The target is a peptidyl-prolyl cis-trans isomerase from Planctomycetia, possibly a single domain of the protein.

Target sequence: MSQMSVLLKTPKSIVLTNLMMLLIAIAGCGDREYAWDPLRIDSDAPTEHSTTKSGLKYKVLRKGSGDFPLDGDKVWTHFKLSLTDGTVIDNSYRMGFASEFKVGDKNHPVGFNEGMKLIAEGGMIELVMSPEIGYGDTSIGAIPGGSTIIYQIELIKIR

The binder is a nanobody, numbered sequentially along its chain.

Starting sequence: QVQLVESGGGSVQAGGSLRLSCAASGSNFAIVTMGWYRQAPGKQRELVAAISVGFATYYADFVKGRFTISRDNAKNTVYLQMNSLKPEDTAVYYCKADAMSRTNRDEYYDYWGQGTQVTVSS

Co-folded model of the target and the binder:
């Protein structure tokens, strides 16, 4: 049955469809709305996470070449926030803008603030945060309480 | 379906402050990102600020530190604190929510409030 009612969906679906058709013509991308621009993951990126004293798990997907953020720095990022079952909760590329935040801000989870100091400007990191260092036991919008969170973060620029 | 209720608009002298609120309600959806857009007469609607469920934020360049977006996820409410208001901030401010369907995962919908007028006189 045709999904003409899909025309009531946001333009985001139409944009992704057109991009996928272009990629098909070039051969071989598949249906990844999370296929970032040619953000390179390093060929020698670790396959296993390291664990910090707080219990934060991380792996550097792409080494940056600039400075590391410090508390108080304003940074621009792109990110994907997902659950361990593969559900994508939030994706900055779908929203069409990079996010600015202050490293060390109390509004961010402890694990996020710690993780942002583990990647240099231009790099990309994956963080796995238990509820204790993440968003806690109470549901927050689309994030169920007690969730382990997977954050992939590209550090675009320290300002 | 999601309903958005905006409040906090009004008239203020240049240099003054206003705080906008937008509460989201509804069933079968989970709110991901909320934000504020504005539209002045004869202009296109433009993004002012946005905040994700994970507290990632965006501010348009024209904000220049004067506005702060915040979010109370327990209440599905977003706030825009607007300080140092200028006459060029005069516009209708619209709340927007991006929501994920609880029944059809991977389906996202944009919802808009009715708009609240902000008028800044010189």
């Amino acid at each position: 049955m045709s999904q003409m009612s899909v025309l009531l969906k946001t333009p985001k679906s139409i944009v992704l469809t057109n991009l996928m058709m272009l990629l098909i013509a070039i051969a071989g991308c598949g249906d990844r709305e999370y296929a970032w621009d040619p953000l390179r993951i390093d060929s020698d990126a670790p396959t296993e996470h390291s664990t910090t004293k707080s219990g934060l798990k991380y792996k550097v997907l792409r080494k940056g070449s600039g400075d590391f953020p410090l508390d108080g720095d304003k940074v621009w990022t792109h990110f994907k926030l997902s659950l361990t079952d593969g559900t994508v909760i939030d994706n900055s590329y779908r929203m069409g803008f990079a996010s600015e935040f202050k490293v060390g801000d109390k509004n961010h989870p402890v694990g996020f603030n710690e993780g942002m100091k583990l990647i240099a400007e231009g790099g990309m990191i994956e963080l796995v945060m238990s509820p204790e260092i993440g968003y806690g036991d109470t549901s927050i919008g689309a994030i169920p309480g007690g969730s382990t969170i997977i954050y992939q973060i590209e550090l675009i620029k320290i300002r | 379906q999601v309903q958005l209720v905006e409040s906090g608009g009004g008239s203020v002298q240049a240099g003054g402050s206003l705080r906008l609120s937008c509460a989201a309600s509804g069933s079968n959806f989970a709110i991901v990102t909320m934000g504020w857009y504005r539209q002045a007469p004869g202009k296109q609607r433009e993004l002012v600020a946005a905040i994700s469920v994970g507290f990632a934020t965006y501010y348009a360049d024209f904000v220049k530190g004067r506005f702060t977006i915040s979010r109370d996820n327990a209440k599905n409410t977003v706030y825009l604190q607007m300080n140092s208001l200028k006459p060029e901030d005069t516009a209708v401010y619209y709340c927007k929510a991006d929501a994920m369907s609880r029944t059809n995962r991977d389906e996202y919908y944009d919802y808009w409030g009715q708009g609240t007028q902000v008028t800044v006189s010189s």

The site spans target strands (Phe79, Ile89, Asp90, Glu100), a helix (Arg94, Met95) and loops (Phe97, Ile140 to Ile143). All structures, and all verdicts on whether binding rises, falls or holds, are computed rather than measured. Each variant is compared with its parent, the best design so far.

## Variant 1: V53I

Is V53I, in CDR2, predicted to bind less or more avidly than the parent?

Result: More avidly, and it becomes the parent. Like valine, isoleucine rests on target Ile140, Gly141 and Ile143, and its extra carbon may fill this nonpolar patch better. The pose shifts too: binder Tyr58 gains target Met95, Ala98 and Ser99, while binder Thr33 leaves Met95.

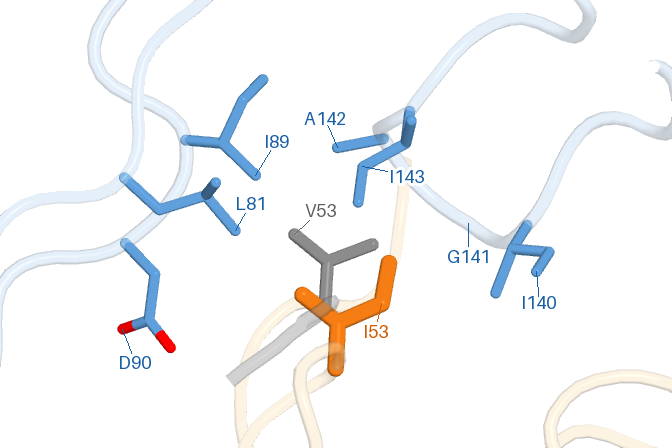
V53I beside target Ile140, Gly141 and Ile143, with the old side chain gray, the new one orange and target residues blue. Here and below, any dashes link polar atoms that lie close in one sampled model; a bond that most other predictions lack is treated as absent in the text.

## Variant 2: Y58G

Where does Y58G, in CDR2, land relative to the parent?

Result: Far below it in the prediction. The tyrosine lies against target Ser92, Met95, Phe97, Ala98 and Ser99, whereas glycine yields no reliable pose. The broad ring probably anchors the binder here.

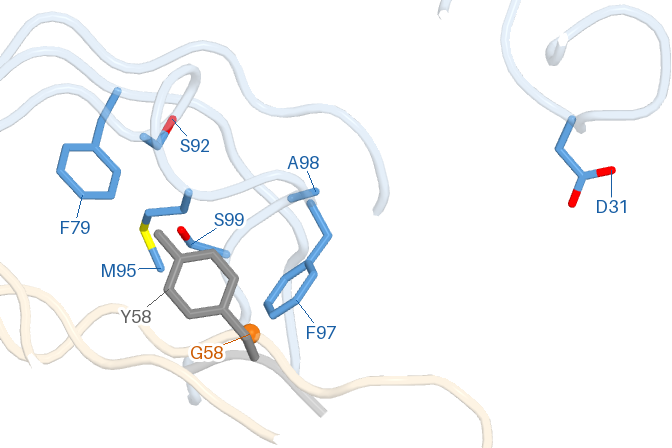
Y58G with target Ser92, Met95, Phe97, Ala98 and Ser99.

## Variant 3: N104R

Would N104R, in CDR3, be expected to bind more weakly or more strongly?

Result: More weakly, most likely. Neither side chain touches the target consistently, so the effect seems indirect. As the pose shifts, binder Ala50 gains target Phe97, but binder Ser52 loses its hydrogen bond to target Asp90, and binder Tyr58 leaves target Met95 and Ala98.

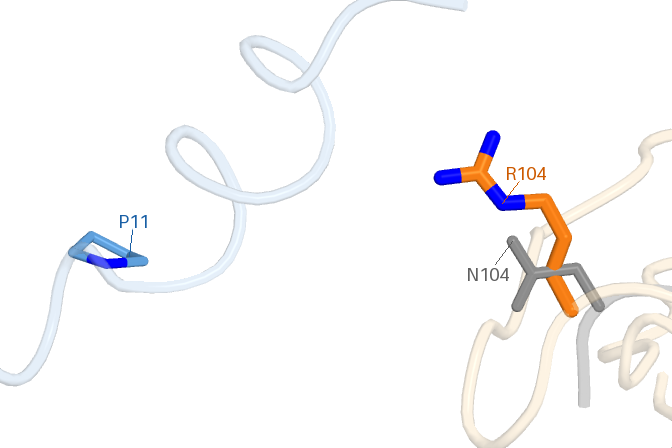
N104R with target Pro11.

## Variant 4: F55G

Does F55G, in CDR2, bind less or more avidly in the model?

Result: Far less avidly. The phenylalanine leans on target Asn107, and without it no dependable pose emerges. In this parent, the ring may help hold the loop in place.

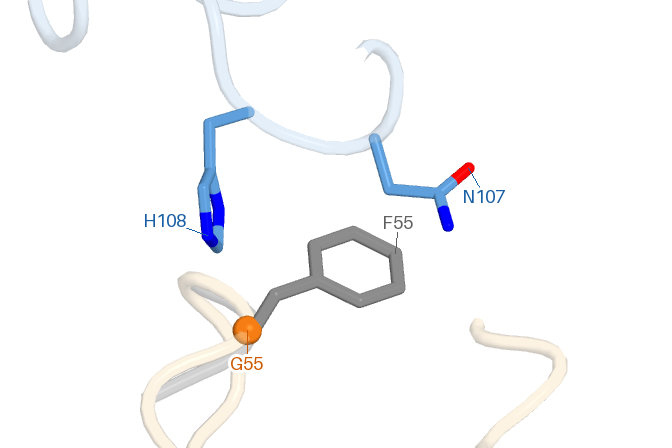
F55G with target Asn107 and His108.

## Variant 5: A30G

Where does the prediction place A30G, in CDR1?

Result: Above the parent, which it replaces. Alanine sits against target Ala142, while glycine only grazes Gly141 and Ala142. The pose shifts, and binder Ser52 loses its hydrogen bond to target Asp90. These contacts do not explain the gain, though a more flexible backbone might.

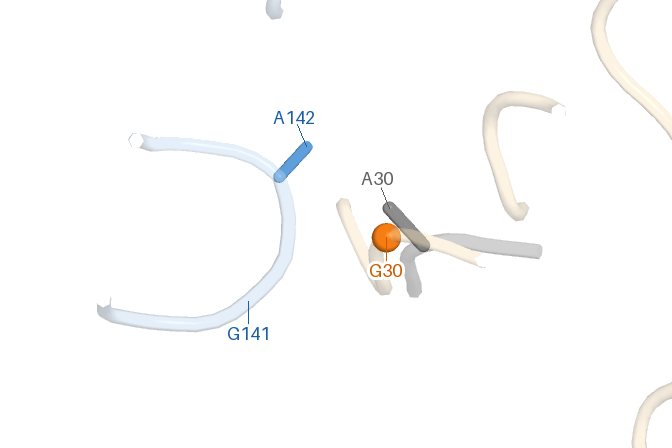
A30G with target Gly141 and Ala142.

## Variant 6: A56G

Would A56G, in CDR2, weaken or strengthen predicted binding?

Result: Probably neither, and the parent stays. Alanine's methyl meets target Phe79 and Phe101; glycine, in a shifted pose, just brushes Ser99, Glu100 and Phe101. The methyl appears dispensable.

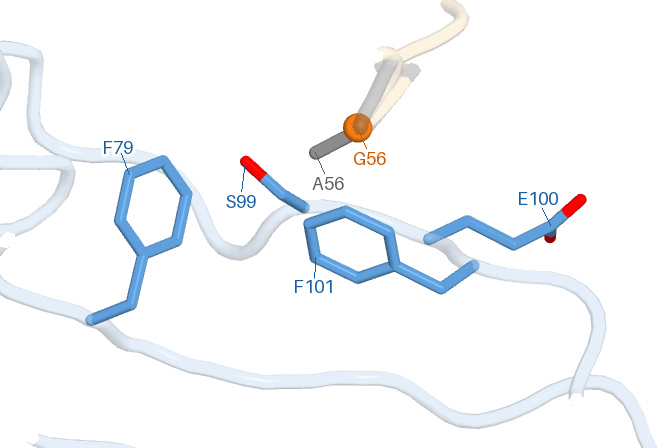
A56G with target Phe79, Ser99, Glu100 and Phe101.

## Variant 7: I53K

Is I53K, in CDR2, expected to bind less or more avidly?

Result: Far less avidly. Isoleucine nestles against target Ile140, Gly141 and Ile143, but lysine leaves the model without a trustworthy pose. Burying a charge in this nonpolar patch is probably costly.

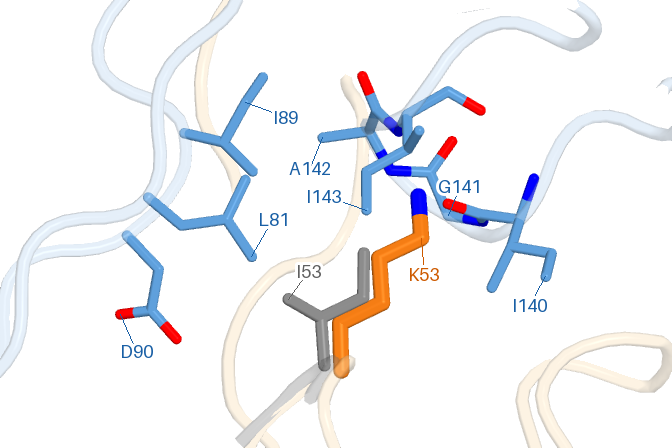
I53K laid onto the parent's pose, near target Ile140, Gly141 and Ile143.

## Variant 8: S52T

Where does S52T, in CDR2, fall against the parent?

Result: Below it, as modelled. Serine scarcely reaches target Phe79 and Asp90, whereas threonine presses on Asp90 and hydrogen-bonds to it. The pose shifts, perhaps to make room for the added methyl. A new hydrogen bond does not guarantee a better design.

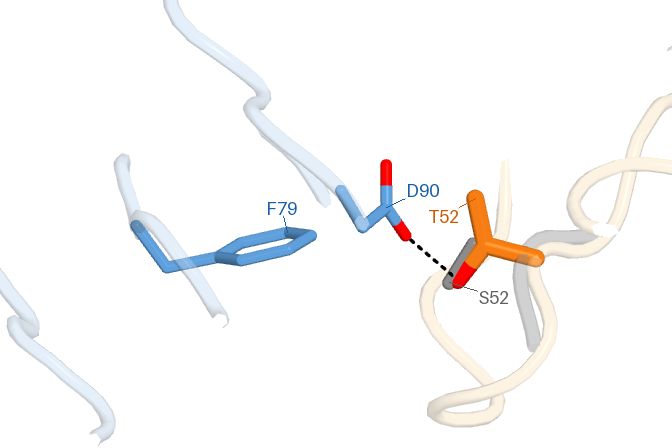
S52T near target Phe79 and Asp90, with the parent laid onto the new pose.

## Variant 9: Y58S

Would Y58S, in CDR2, give weaker or stronger computed binding?

Result: Weaker. In this comparison both side chains touch target Phe97, but the pose moves. Binder Gly30 gains a backbone hydrogen bond to target Gly141, and binder Ser52 and Gly54 bond to target Asp90. Meanwhile binder Val32, Leu47 and Ala56 lose target Asp90, Phe97 and Phe101, respectively. As with glycine, a small residue seems a poor substitute for the ring.

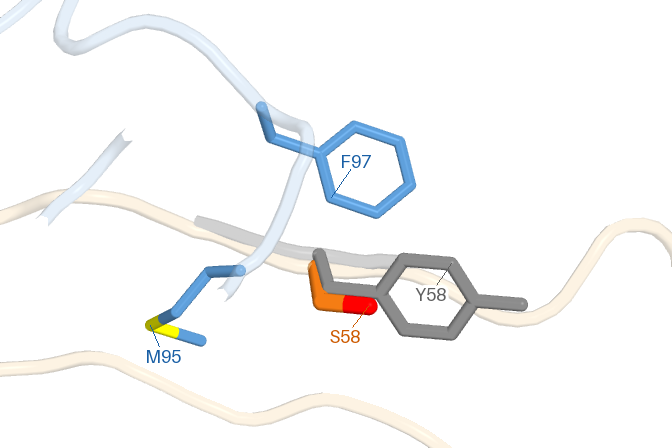
Y58S near target Met95 and Phe97, with the parent laid onto the new pose.

## Variant 10: G54L

Does the model have G54L, in CDR2, binding less or more avidly?

Result: About equally, so it is not kept. Glycine's backbone hydrogen bond to target His108 gives way to leucine contacts with Phe79, Leu81, Asp90, Tyr135 and Tyr151. In the shifted pose, binder Ser52 bonds to target Asp90 and binder Tyr58 reaches target Ser92. Losing glycine's bond and flexibility may offset the added packing.

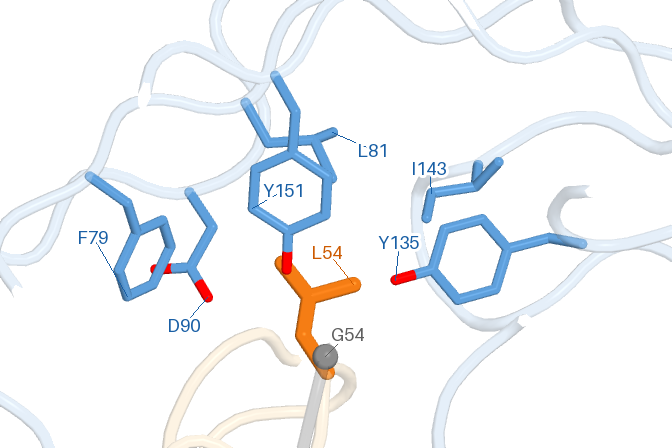
G54L with target Phe79, Leu81, Asp90, Tyr135 and Tyr151.

## Variant 11: F55G

Where does F55G land when the parent carries A30G?

Result: On par in the prediction, and the parent stays. The ring's contact with target Asn107 goes, glycine skims target Glu100, Phe101 and His108, and binder Ile53 gains target Ala142. This swap was far more damaging before A30G, so the ring's value may depend on the surrounding sequence, or the earlier verdict may be unreliable.

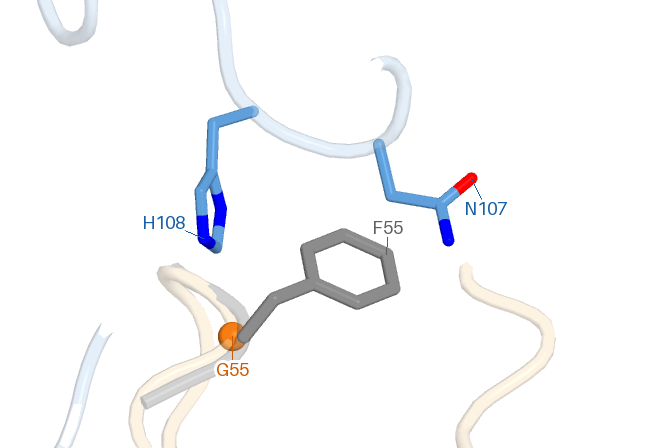
F55G with target Asn107 and His108.

## Variant 12: D106G

Would D106G, in CDR3, be predicted to bind more weakly or more strongly?

Result: More strongly, making it the new parent. Neither residue holds a lasting target contact, but the pose shifts: binder Ser52 bonds to target Asp90, and binder Tyr58 meets target Ser92. Removing a charge or loosening the loop may help indirectly.

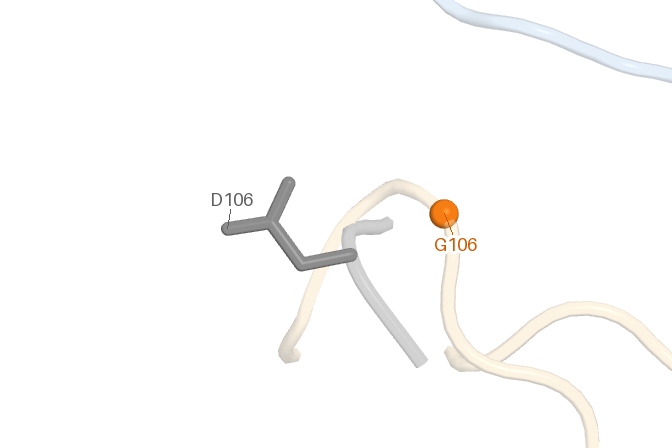
D106G, with no target residue close enough to draw.

## Variant 13: M100L

Is the modelled binding of M100L, in CDR3, less or more avid?

Result: More avid, and the swap is carried forward. Methionine touches target Thr87 and Ile89, leucine only Ile89, and binder Tyr108 loses a hydrogen bond to the backbone of target Val88. The lost contacts cannot explain the gain; the less flexible leucine may simply suit Ile89 better.

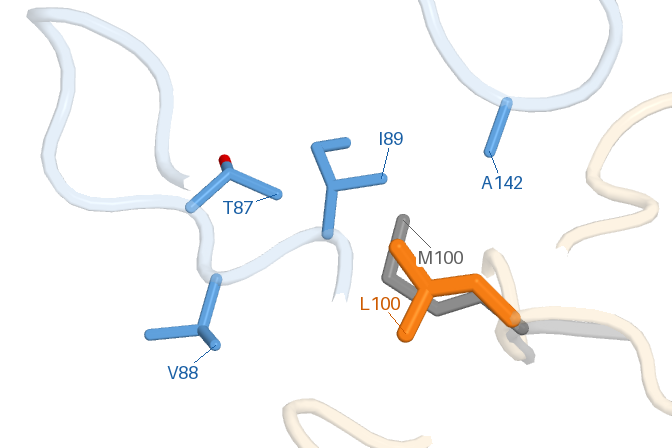
M100L near target Thr87, Val88 and Ile89, with the parent laid onto the new pose.

## Variant 14: Y111E

Where does Y111E, in CDR3, stand relative to the parent?

Result: Below it, by prediction. The pose shifts, although neither residue has a steady partner on the target. Contacts offer no explanation, but the tyrosine may support the binder's own loop.

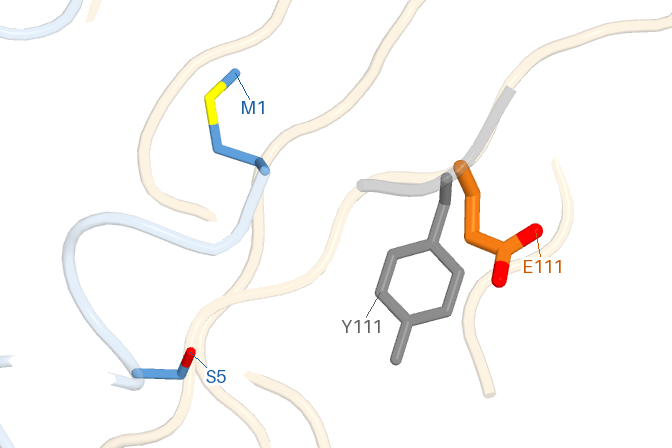
Y111E with target Met1 and Ser5.

## Variant 15: I31M

Would I31M, in CDR1, weaken or strengthen expected binding?

Result: Weaken it greatly. The backbone hydrogen bond to target Ala142 survives, but the pose changes. Binder Ile53, Gly54 and Arg102 gain target Asp90, His108 and Gly141, respectively. Binder Thr57 loses its side-chain bond to target Glu100, and binder Tyr58 leaves target Ser92 and Met95. Isoleucine's branched shape may brace CDR1.

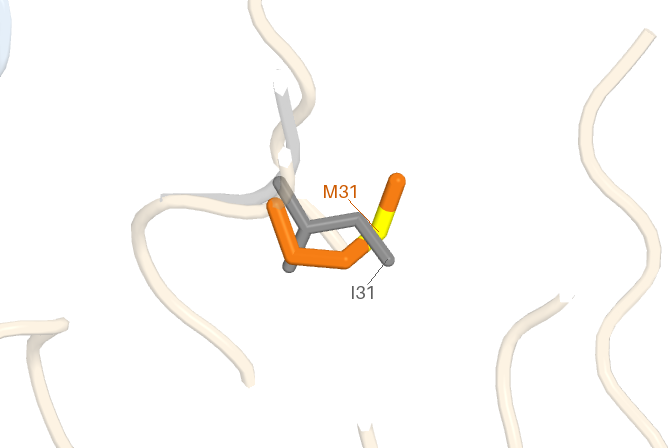
I31M, with no target residue near enough to show.

## Variant 16: T57S

Is T57S, in CDR2, computed to bind less or more avidly?

Result: About equally, so the parent stays. Serine keeps the backbone-to-backbone hydrogen bond with target Glu100 but loses threonine's side-chain bond to that backbone. The main-chain pairing seems to matter more.

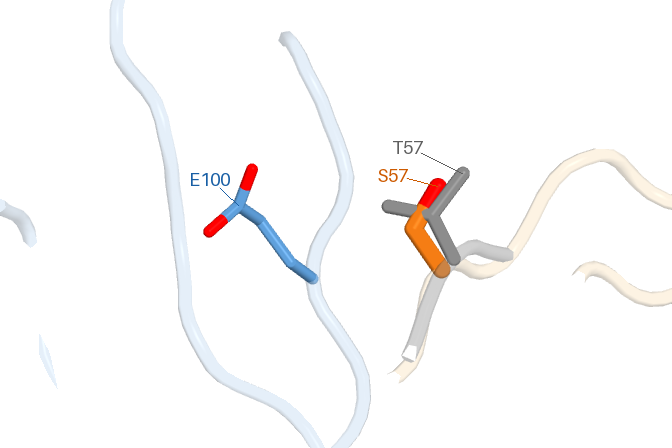
T57S with target Glu100.

## What the target wants

The best design is V53I + A30G + D106G + M100L. It has a confidently modelled interface and is predicted to bind far better than the start.

Final sequence: QVQLVESGGGSVQAGGSLRLSCAASGSNFGIVTMGWYRQAPGKQRELVAAISIGFATYYADFVKGRFTISRDNAKNTVYLQMNSLKPEDTAVYYCKADALSRTNRGEYYDYWGQGTQVTVSS

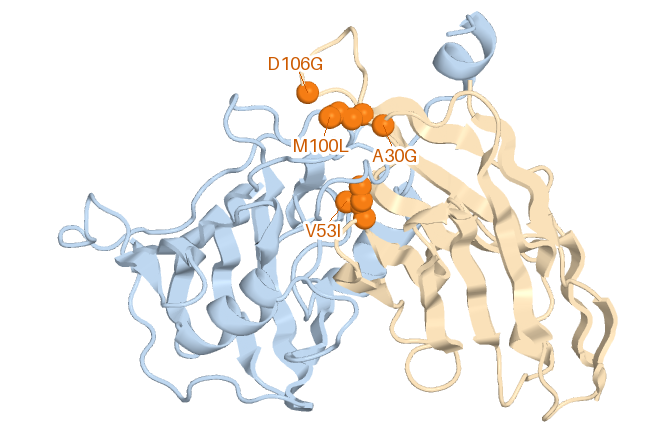
The final complex, with the target pale blue, the binder pale orange and the changed side chains as orange spheres.

The predictions favor nonpolar side chains at the main packing sites: binder Ile53 against target Ile140 to Ile143, the ring of binder Tyr58 across target Met95 and Phe97, and binder Leu100 on target Ile89. Binder Ile31 and Thr57 pair through their backbones with target Ala142 and Glu100. A salt bridge from binder Asp98 to target Arg94 also persists, though no swap tests it.

Glycine is favored at binder positions 30 and 106, while 54, 56 and 57 tolerate the swaps tried and 55 gives mixed results. The predictions argue against lysine at 53, small residues at 58, methionine at 31 and threonine at 52. They also disfavor arginine at 104 and glutamate at 111, even though neither position steadily touches the target.